Q: Which surface of the target does the binder cover?

A: The target is a transcription regulator from Haloarculaceae, possibly a single domain of it. The binder, a nanobody, covers a patch of loops, strands and helices where nonpolar side chains lie among exposed backbone and acidic residues. All structures here are computed, so every effect on binding is a prediction rather than a measurement.

Q: The target sequence is: MSADVNFDDVSIVKSSKYREAVVRELAEGPATPSEIAEAVHEEIAHISRALNEMREDDLVELLVSEDRKKGRIYGLTDGGEKVQSYLSDR

The starting nanobody is: QWQLVESGGGLVQAGGSLRLSCTASGFVDSIYYTGWYRQTAGNEREWVAFISDSGKITYADSVKGRFTISRDNAKNTVYLQMNSLKPEDTAVYYCATKLYGSSSKLSWGQGTPVTVSS

Predicted complex (target, then binder):
């Protein structure tokens, strides 16, 4: 089985401690921005920005958001999972 | 090939309880998460709860404190215990599983209707 990871994506994640923290936390399962921020002990604003950047790069995705509230929940895409696997093997 | 089968839905009075089950037939590998969603007529499906392979659990705010998701790996079954049910919880409940790997598509069950009467 080939882990066909995109090395530009690896660089994007490694260039920010927040993006690294996001990918590690989402590898444990889907989570809201508040849950990620609490788990990794960072400000929610930094985590939210990292999530938006990673969504633009197709590394994370919104699973199904509640339109009425801020309860957005994110998970890794296949691309994000490949980056996490690459980084965890190092 | 494997499939998800939901069960446990039905009619219940407000304040009552139901337990939904989501059973995978066959062997399933590389699960990222299993989640419960619900859908009312004319609306998009909305997420209710997720449980990941590692056991991490997340609930929608609307069900926190009332619903509990759990997993029995020996039975390939994920449960949703629904307590203190409200008429607003009336919906068709679906389970869905996402696998790691080459597919980003969720695998869905057929749905199990839940009606909560006032």
């Amino acid at each position: 089985m080939s882990a066909d990871v995109n090395f530009d994506d690896v660089s994007i994640v490694k260039s920010s401690k927040y993006r690294e923290a996001v990918v590690r936390e989402l590898a444990e399962g889907p989570a809201t921005p508040s849950e990620i921020a609490e788990a990794v002990h960072e400000e929610i604003a930094h985590i939210s920005r990292a999530l938006n950047e990673m969504r633009e790069d197709d590394l994370v995705e919104l699973l199904v958001s509640e339109d009425r509230k801020k309860g957005r929940i994110y998970g890794l895409t296949d691309g994000g999972e490949k980056v996490q696997s690459y980084l965890s093997d190092r | 090939q494997w499939q998800l089968v939901e069960s446990g839905g039905g009619l219940v009075q407000a304040g009552g309880s139901l337990r939904l089950s989501c059973t995978a037939s066959g062997f399933v590998d590389s699960i990222y998460y299993t989640g419960w969603y619900r859908q009312t007529a004319g609306n998009e499906r909305e997420w209710v709860a997720f449980i990941s392979d590692s056991g991490k659990i997340t609930y929608a705010d609307s069900v926190k404190g009332r619903f509990t998701i759990s997993r029995d790996n020996a039975k390939n079954t994920v449960y949703l215990q629904m307590n203190s049910l409200k008429p607003e919880d009336t919906a068709v409940y679906y389970c869905a599983t996402k696998l790691y790997g080459s597919s980003s598509k969720l695998s869905w069950g057929q749905g199990t209707p839940v009606t909560v009467s006032s």

How do they meet?

A: With each chain numbered sequentially, not by an antibody scheme, binder Tyr33, Trp47 and Phe50 cover target Pro30, Leu63, Val64 and Ile73. The binder's CDR2 loop follows the target backbone around Glu28. Binder Glu46, Lys56 and Lys98 form salt bridges with target Arg68, Glu25 and Glu61, respectively.

Q: What does the first round, S54K in CDR2, do?

A: Predicted affinity rises sharply, making this the running best. Binder Ser54 hydrogen-bonds to the side chain and backbone of target Glu28. Lysine instead lies against Glu28 and bonds to the backbone of target Ala27, while binder Lys56 loses its salt bridge. A long, positive side chain plausibly suits this acidic neighborhood.

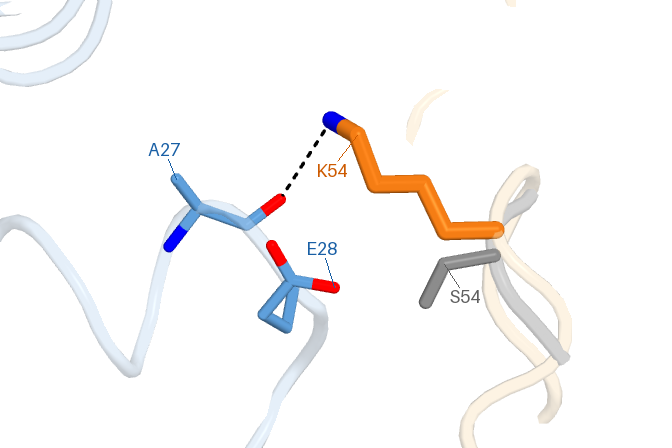
S54K beside target Ala27 and Glu28, with the old side chain gray, the new one orange and target residues blue. Here and below, any dashes link polar atoms that lie close in one sampled model; the description keeps to bonds found in a majority of the models.

Q: What about Y33F+K105E, in CDR1 and CDR3?

A: The pair raises predicted affinity and is carried forward. Binder Phe33 covers target Pro30 and Leu63 just as tyrosine does, position 105 makes no lasting contact either way, and binder Lys56 regains its bridge to target Glu25. Dropping a hydroxyl may suit the nonpolar patch, but neither substitution can be credited alone.

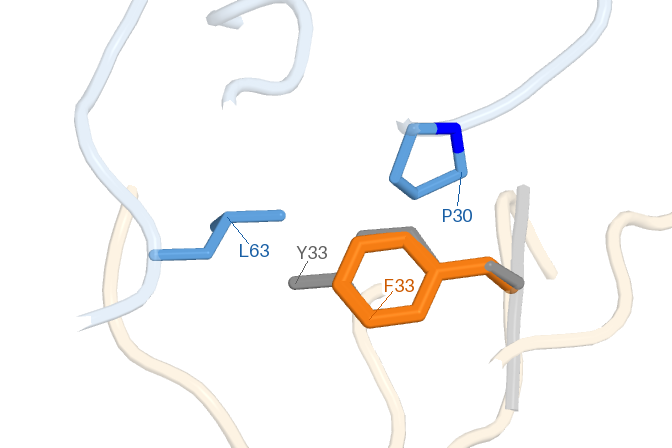
Y33F beside target Pro30 and Leu63.

Q: How does S52N+K54H, both in CDR2, fare?

A: Predicted affinity falls steeply. Binder Asn52 keeps serine's bond to the backbone of target Glu28, but His54 only grazes that residue and lacks lysine's bond to target Ala27. Binder Trp47 and Phe50 also lose some packing. Crowding at 52 or lost charge at 54 could be responsible.

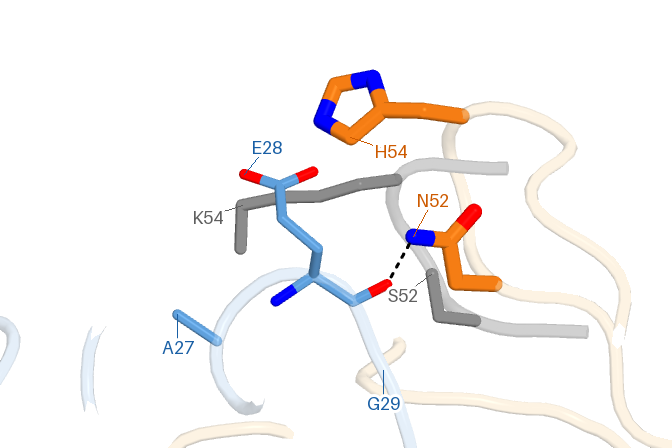
S52N+K54H beside target Ala27, Glu28 and Gly29.

Q: And Y32R+S102P, in CDR1 and CDR3?

A: Predicted affinity rises, and both join the running best. Binder Tyr32 bonds to the backbone of target Leu26 and Leu76 and rests against the Gly29 region. Arginine bonds to the backbone of target Leu26 and Ala27 and adds a salt bridge with Glu81. Binder position 102 only brushes target Asp78 either way. The new charge pair is a likely contributor, though this round does not isolate it.

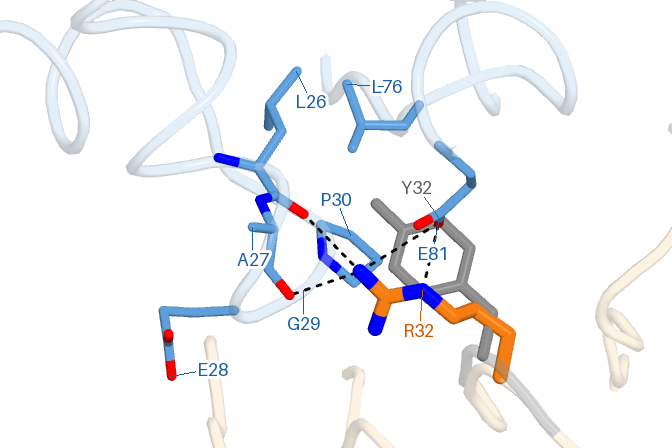
Y32R among target Leu26, Ala27, Leu76 and Glu81.

Q: What follows from R32V+S52K, in CDR1 and CDR2?

A: A large fall in predicted affinity, with no reliable placement of the binder. Valine cannot reproduce binder Arg32's salt bridge, and lysine may not fit where Ser52 meets the backbone of target Glu28, but both explanations are inferences from the old contacts.

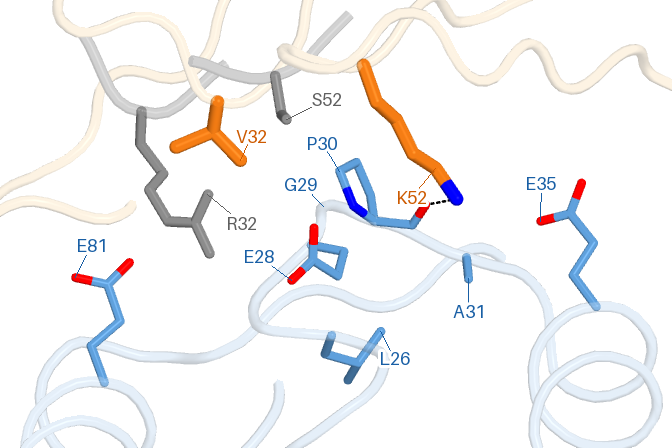
R32V+S52K with target Leu26, Glu28, Pro30 and Glu81.

Q: What does F33L in CDR1 do alone?

A: Predicted affinity falls a long way. Leucine keeps phenylalanine's contact with target Pro30 but loses Leu63, and binder Arg32 shifts its backbone bonds from target Leu26 and Ala27 to Leu76. A flat ring seems to fill this space better than a branched chain.

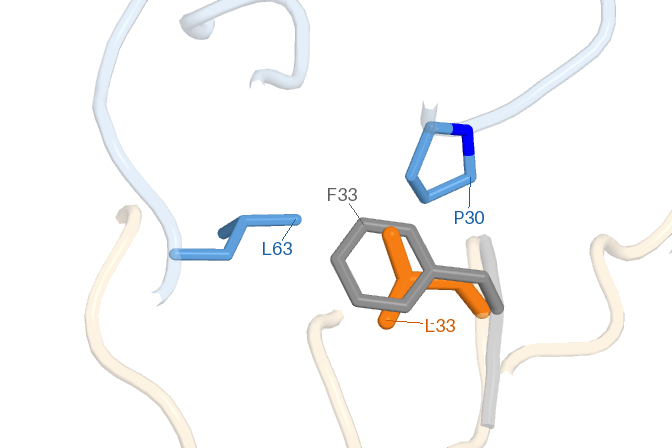
F33L beside target Pro30 and Leu63.

Q: How about F50V+P102Y, in CDR2 and CDR3?

A: Here predicted affinity falls. Binder Phe50 spans target Pro30, Leu63 and Ile73, whereas the smaller valine misses Leu63. Binder Tyr102, like proline, hardly meets target Asp78. Thinner nonpolar packing is the likelier cause, although the substitutions are not separated.

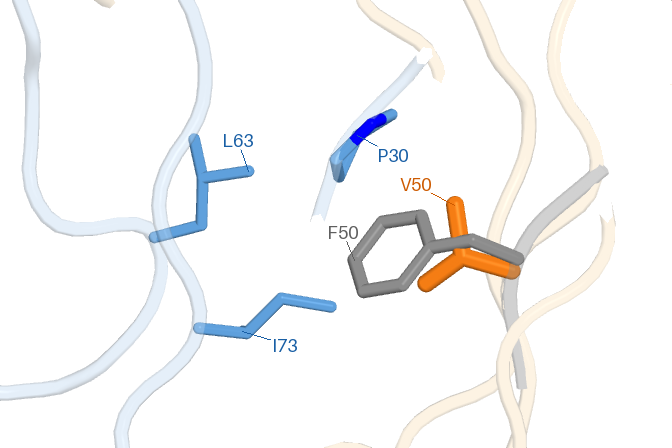
F50V beside target Pro30, Leu63 and Ile73.

Q: And K56I+Y100L, in those same loops?

A: Predicted affinity falls heavily, and the variant's pose is uncertain. In the running best, binder Lys56 lies along target Glu28 and Gly29 and bonds to the Pro30 backbone, while binder Tyr100 leans on target Glu81. Purely nonpolar replacements may suit these polar surroundings poorly.

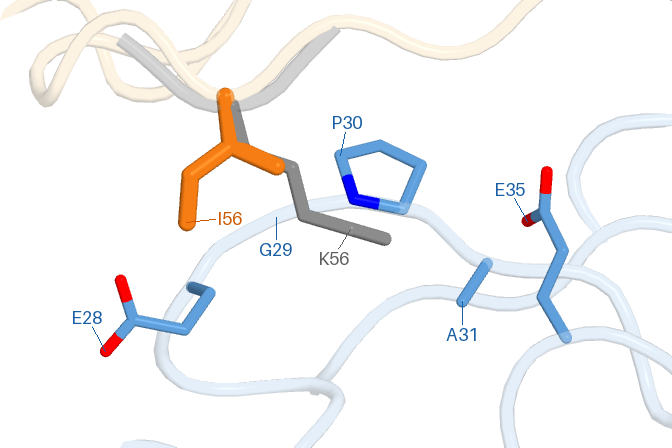
K56I, with the variant laid onto the earlier design's pose, near target Glu28, Gly29 and Pro30.

Q: What happens with R32L in CDR1?

A: It lowers predicted affinity. Leucine only skims target Glu81, with neither arginine's salt bridge nor its backbone bonds, and binder Tyr100 loses its contact with that glutamate too. As a lone substitution, this suggests that arginine's polar tip matters.

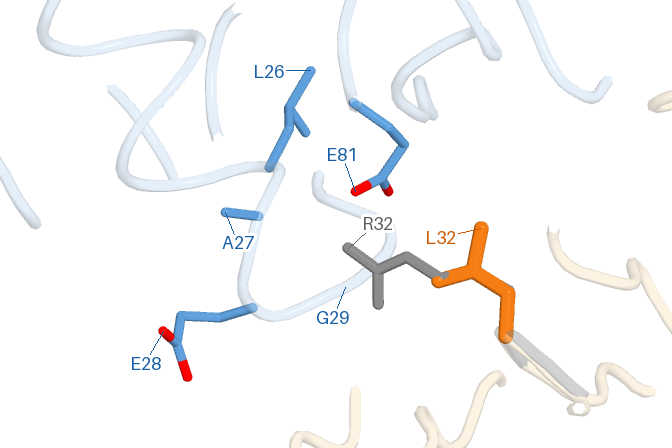
R32L beside target Leu26, Ala27 and Glu81.

Q: What about S104K in CDR3?

A: Predicted affinity holds about level, so the running best stays. Binder Ser104 scarcely reaches target Glu61; lysine rests against it and forms a salt bridge with target Asp58. The added contacts bring no clear benefit, perhaps because ordering and desolvating a flexible lysine costs as much as they return.

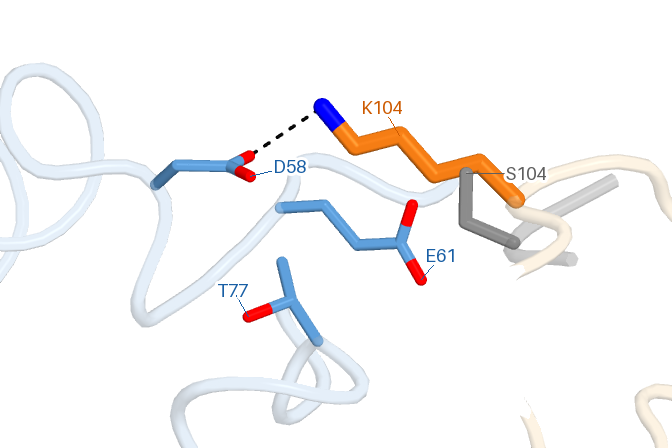
S104K beside target Asp58, Glu61 and Thr77.

Q: How do the CDR1 neighbors R32Q+F33I do?

A: With these, predicted affinity falls. Binder Gln32 hydrogen-bonds to target Glu81 but lacks arginine's charge and backbone bonds. Binder Ile33 still touches target Pro30 and Leu63, though without a ring. Either change could contribute.

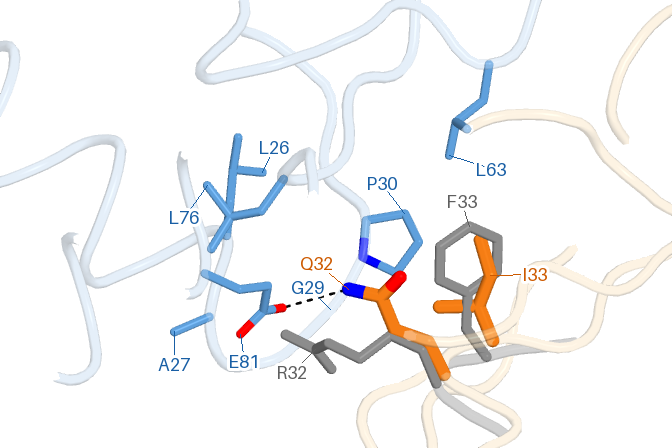
R32Q+F33I among target Leu26, Pro30, Leu63 and Glu81.

Q: And F33I by itself?

A: Predicted affinity falls here too. Isoleucine now touches only target Pro30, and binder Arg32 again shifts to the backbone of target Leu76. Since isoleucine can reach target Leu63 in the previous round, phenylalanine's advantage may lie in shape as well as reach.

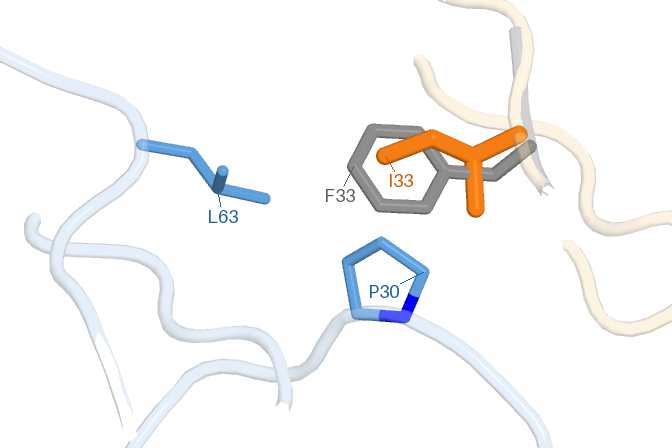
F33I beside target Pro30 and Leu63.

Q: What comes of K98S+P102V, both in CDR3?

A: A fall in predicted affinity. Binder Lys98 pairs with target Glu61 and bonds to the Leu76 backbone, and the short serine does neither. Binder position 102 remains marginal. New contacts elsewhere, including a bridge from binder Arg32 to target Asp78, apparently fail to compensate.

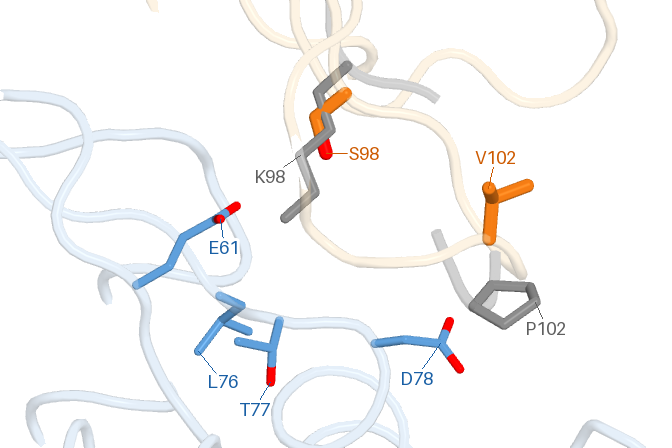
K98S+P102V beside target Glu61, Leu76 and Asp78.

Q: How does K56R+P102S, in CDR2 and CDR3, compare?

A: Its predicted affinity falls below the running best. Binder Arg56 trades lysine's backbone bond at target Pro30 for bonds at Glu25 and Gly29, plus a salt bridge with Glu25. Binder Ser102 stays at the fringe, while Arg32 loses its bonds to target Leu26 and Ala27 in favor of Leu76. That shift, or losing proline's stiffness, might outweigh the gains.

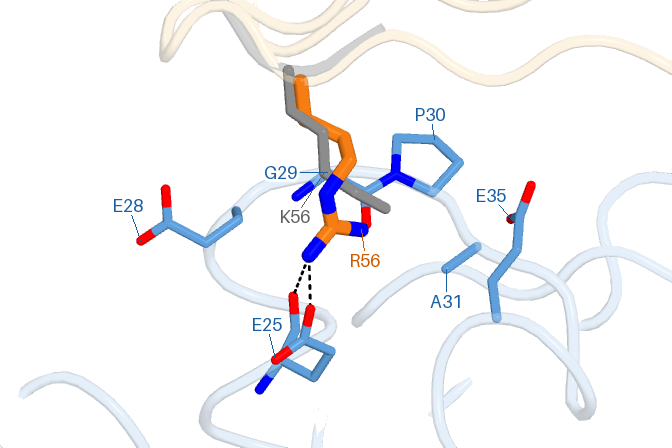
K56R beside target Glu25, Glu28, Gly29 and Pro30.

Q: What about K54R+K98R, also in CDR2 and CDR3?

A: Predicted affinity is essentially unchanged, and the lysines stay. Binder Arg54 gains a salt bridge with target Glu28 but leaves Ala27. Binder Arg98 keeps the bridge to target Glu61 but drops the Leu76 bond. Preserving both positive charges may be what counts.

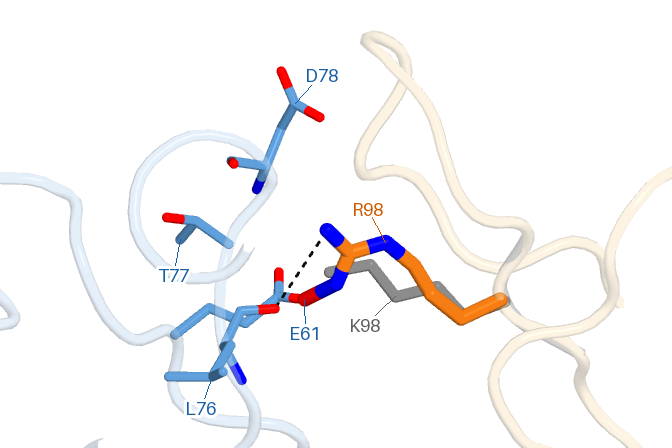
K98R beside target Glu61 and Leu76.

Q: And S52L+G101R, in the same two loops?

A: Predicted affinity falls sharply, leaving no dependable pose. Leucine lacks the hydroxyl that binder Ser52 can offer the backbone of target Glu28, and arginine adds bulk where binder Gly101 lightly touches target Asp78. Either site may be short of room.

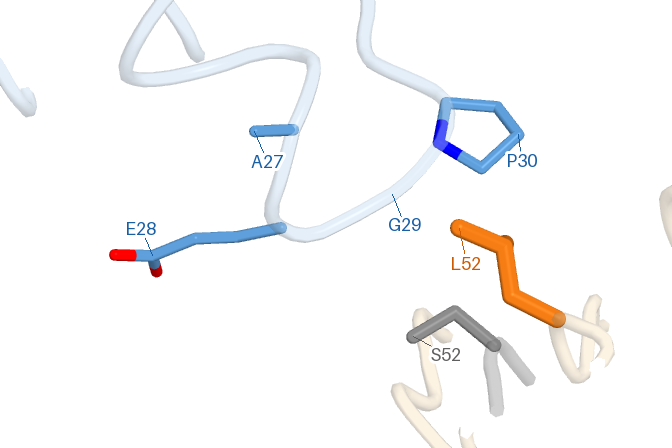
S52L with target Ala27, Glu28, Gly29 and Pro30.

Q: What does R32H+K54R, in CDR1 and CDR2, give?

A: Predicted affinity falls. Binder His32 hydrogen-bonds to target Glu81 without arginine's salt bridge or backbone bonds, while binder Arg54 again pairs with target Glu28. Because K54R is tolerated alongside K98R, histidine is the more probable cause.

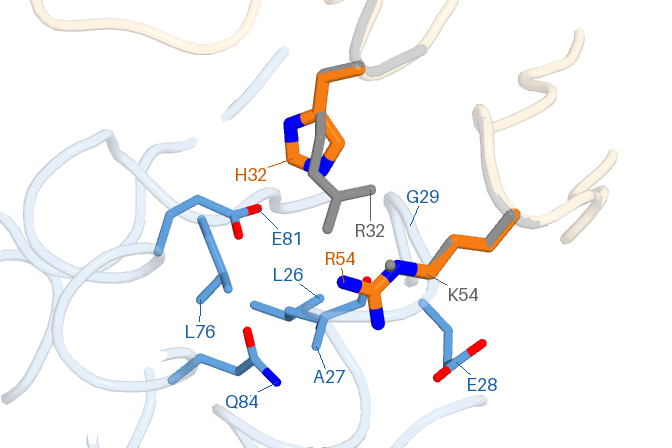
R32H+K54R among target Leu26, Ala27, Glu28 and Glu81.

Q: How about K54G+K98L, in CDR2 and CDR3?

A: The fall in predicted affinity is large, and the binder cannot be placed with confidence. The substitutions remove one lysine lying against target Ala27 and Glu28 and another bridging to target Glu61. Set beside the tolerated arginine pair, this suggests that at least one site needs a long, positive side chain.

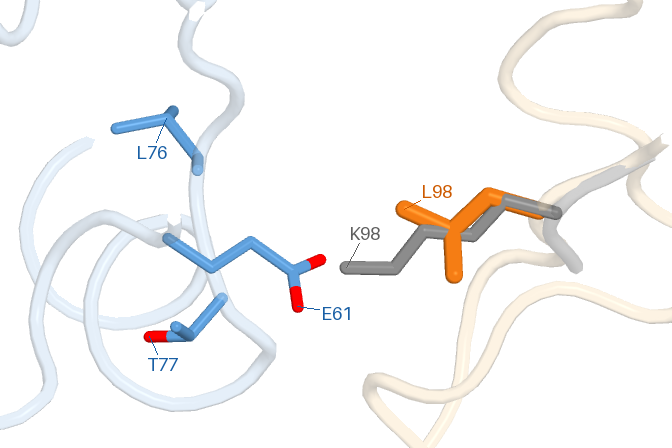
K98L with target Glu61, Leu76 and Thr77.

Q: And R32V+K56R, in CDR1 and CDR2?

A: Predicted affinity falls with this pair. Binder Val32 gives up arginine's bonds and hardly reaches target Glu81, while binder Arg56 again bridges to target Glu25. That bridge does not appear to make up for the losses.

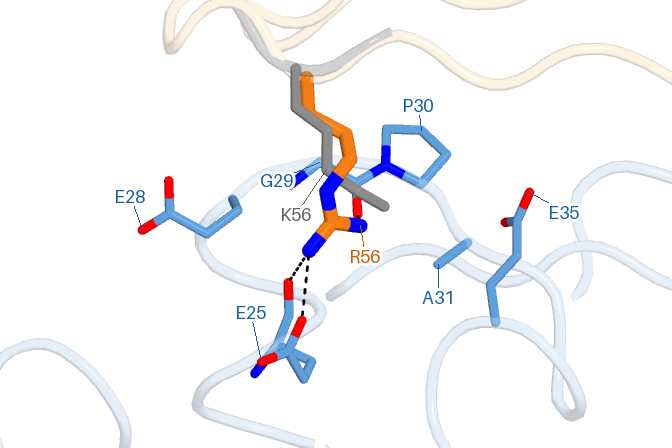
K56R beside target Glu25, Glu28 and Gly29.

Q: Which design ranks highest overall?

A: The one carrying Y32R+Y33F+S54K+S102P+K105E, with a confidently modeled interface and predicted affinity far above the start. Its sequence is: QWQLVESGGGLVQAGGSLRLSCTASGFVDSIRFTGWYRQTAGNEREWVAFISDKGKITYADSVKGRFTISRDNAKNTVYLQMNSLKPEDTAVYYCATKLYGPSSELSWGQGTPVTVSS

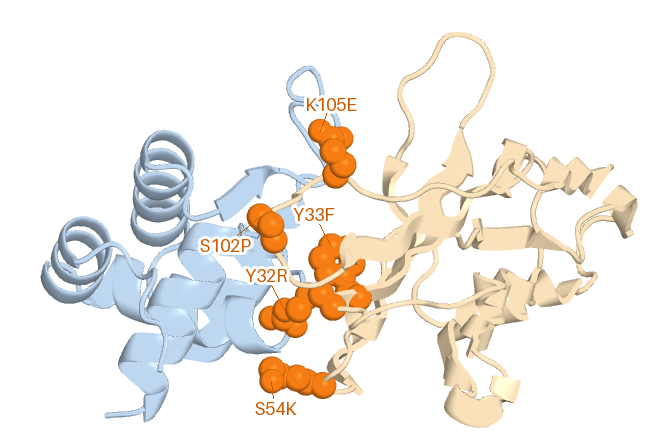
The whole final complex, with the target pale blue, the binder pale orange and side chains that differ from the start as orange spheres.

Q: So what does this target want from a binder?

A: The predictions favor aromatic rings at binder positions 33 and 50, covering target Pro30, Leu63 and Ile73. Around them they favor long, positive binder side chains: Arg32 for target Glu81 and the nearby backbone, lysine or arginine at 54 for target Glu28, and the same at 98 for target Glu61. They also support keeping binder Ser52, Lys56 and Tyr100, though that evidence comes only from paired substitutions. Binder framework residues Glu46 and Trp47 make contacts too, but are never varied.

The changes to avoid are branched aliphatic residues in place of the rings, shorter neutral residues at 32, and removing the charges at 54 and 98. Every variant with a larger residue at 52 also fares much worse. An extra salt bridge is not enough in itself, since neither Lys104 nor the variants with Arg56 raise the binder's predicted affinity.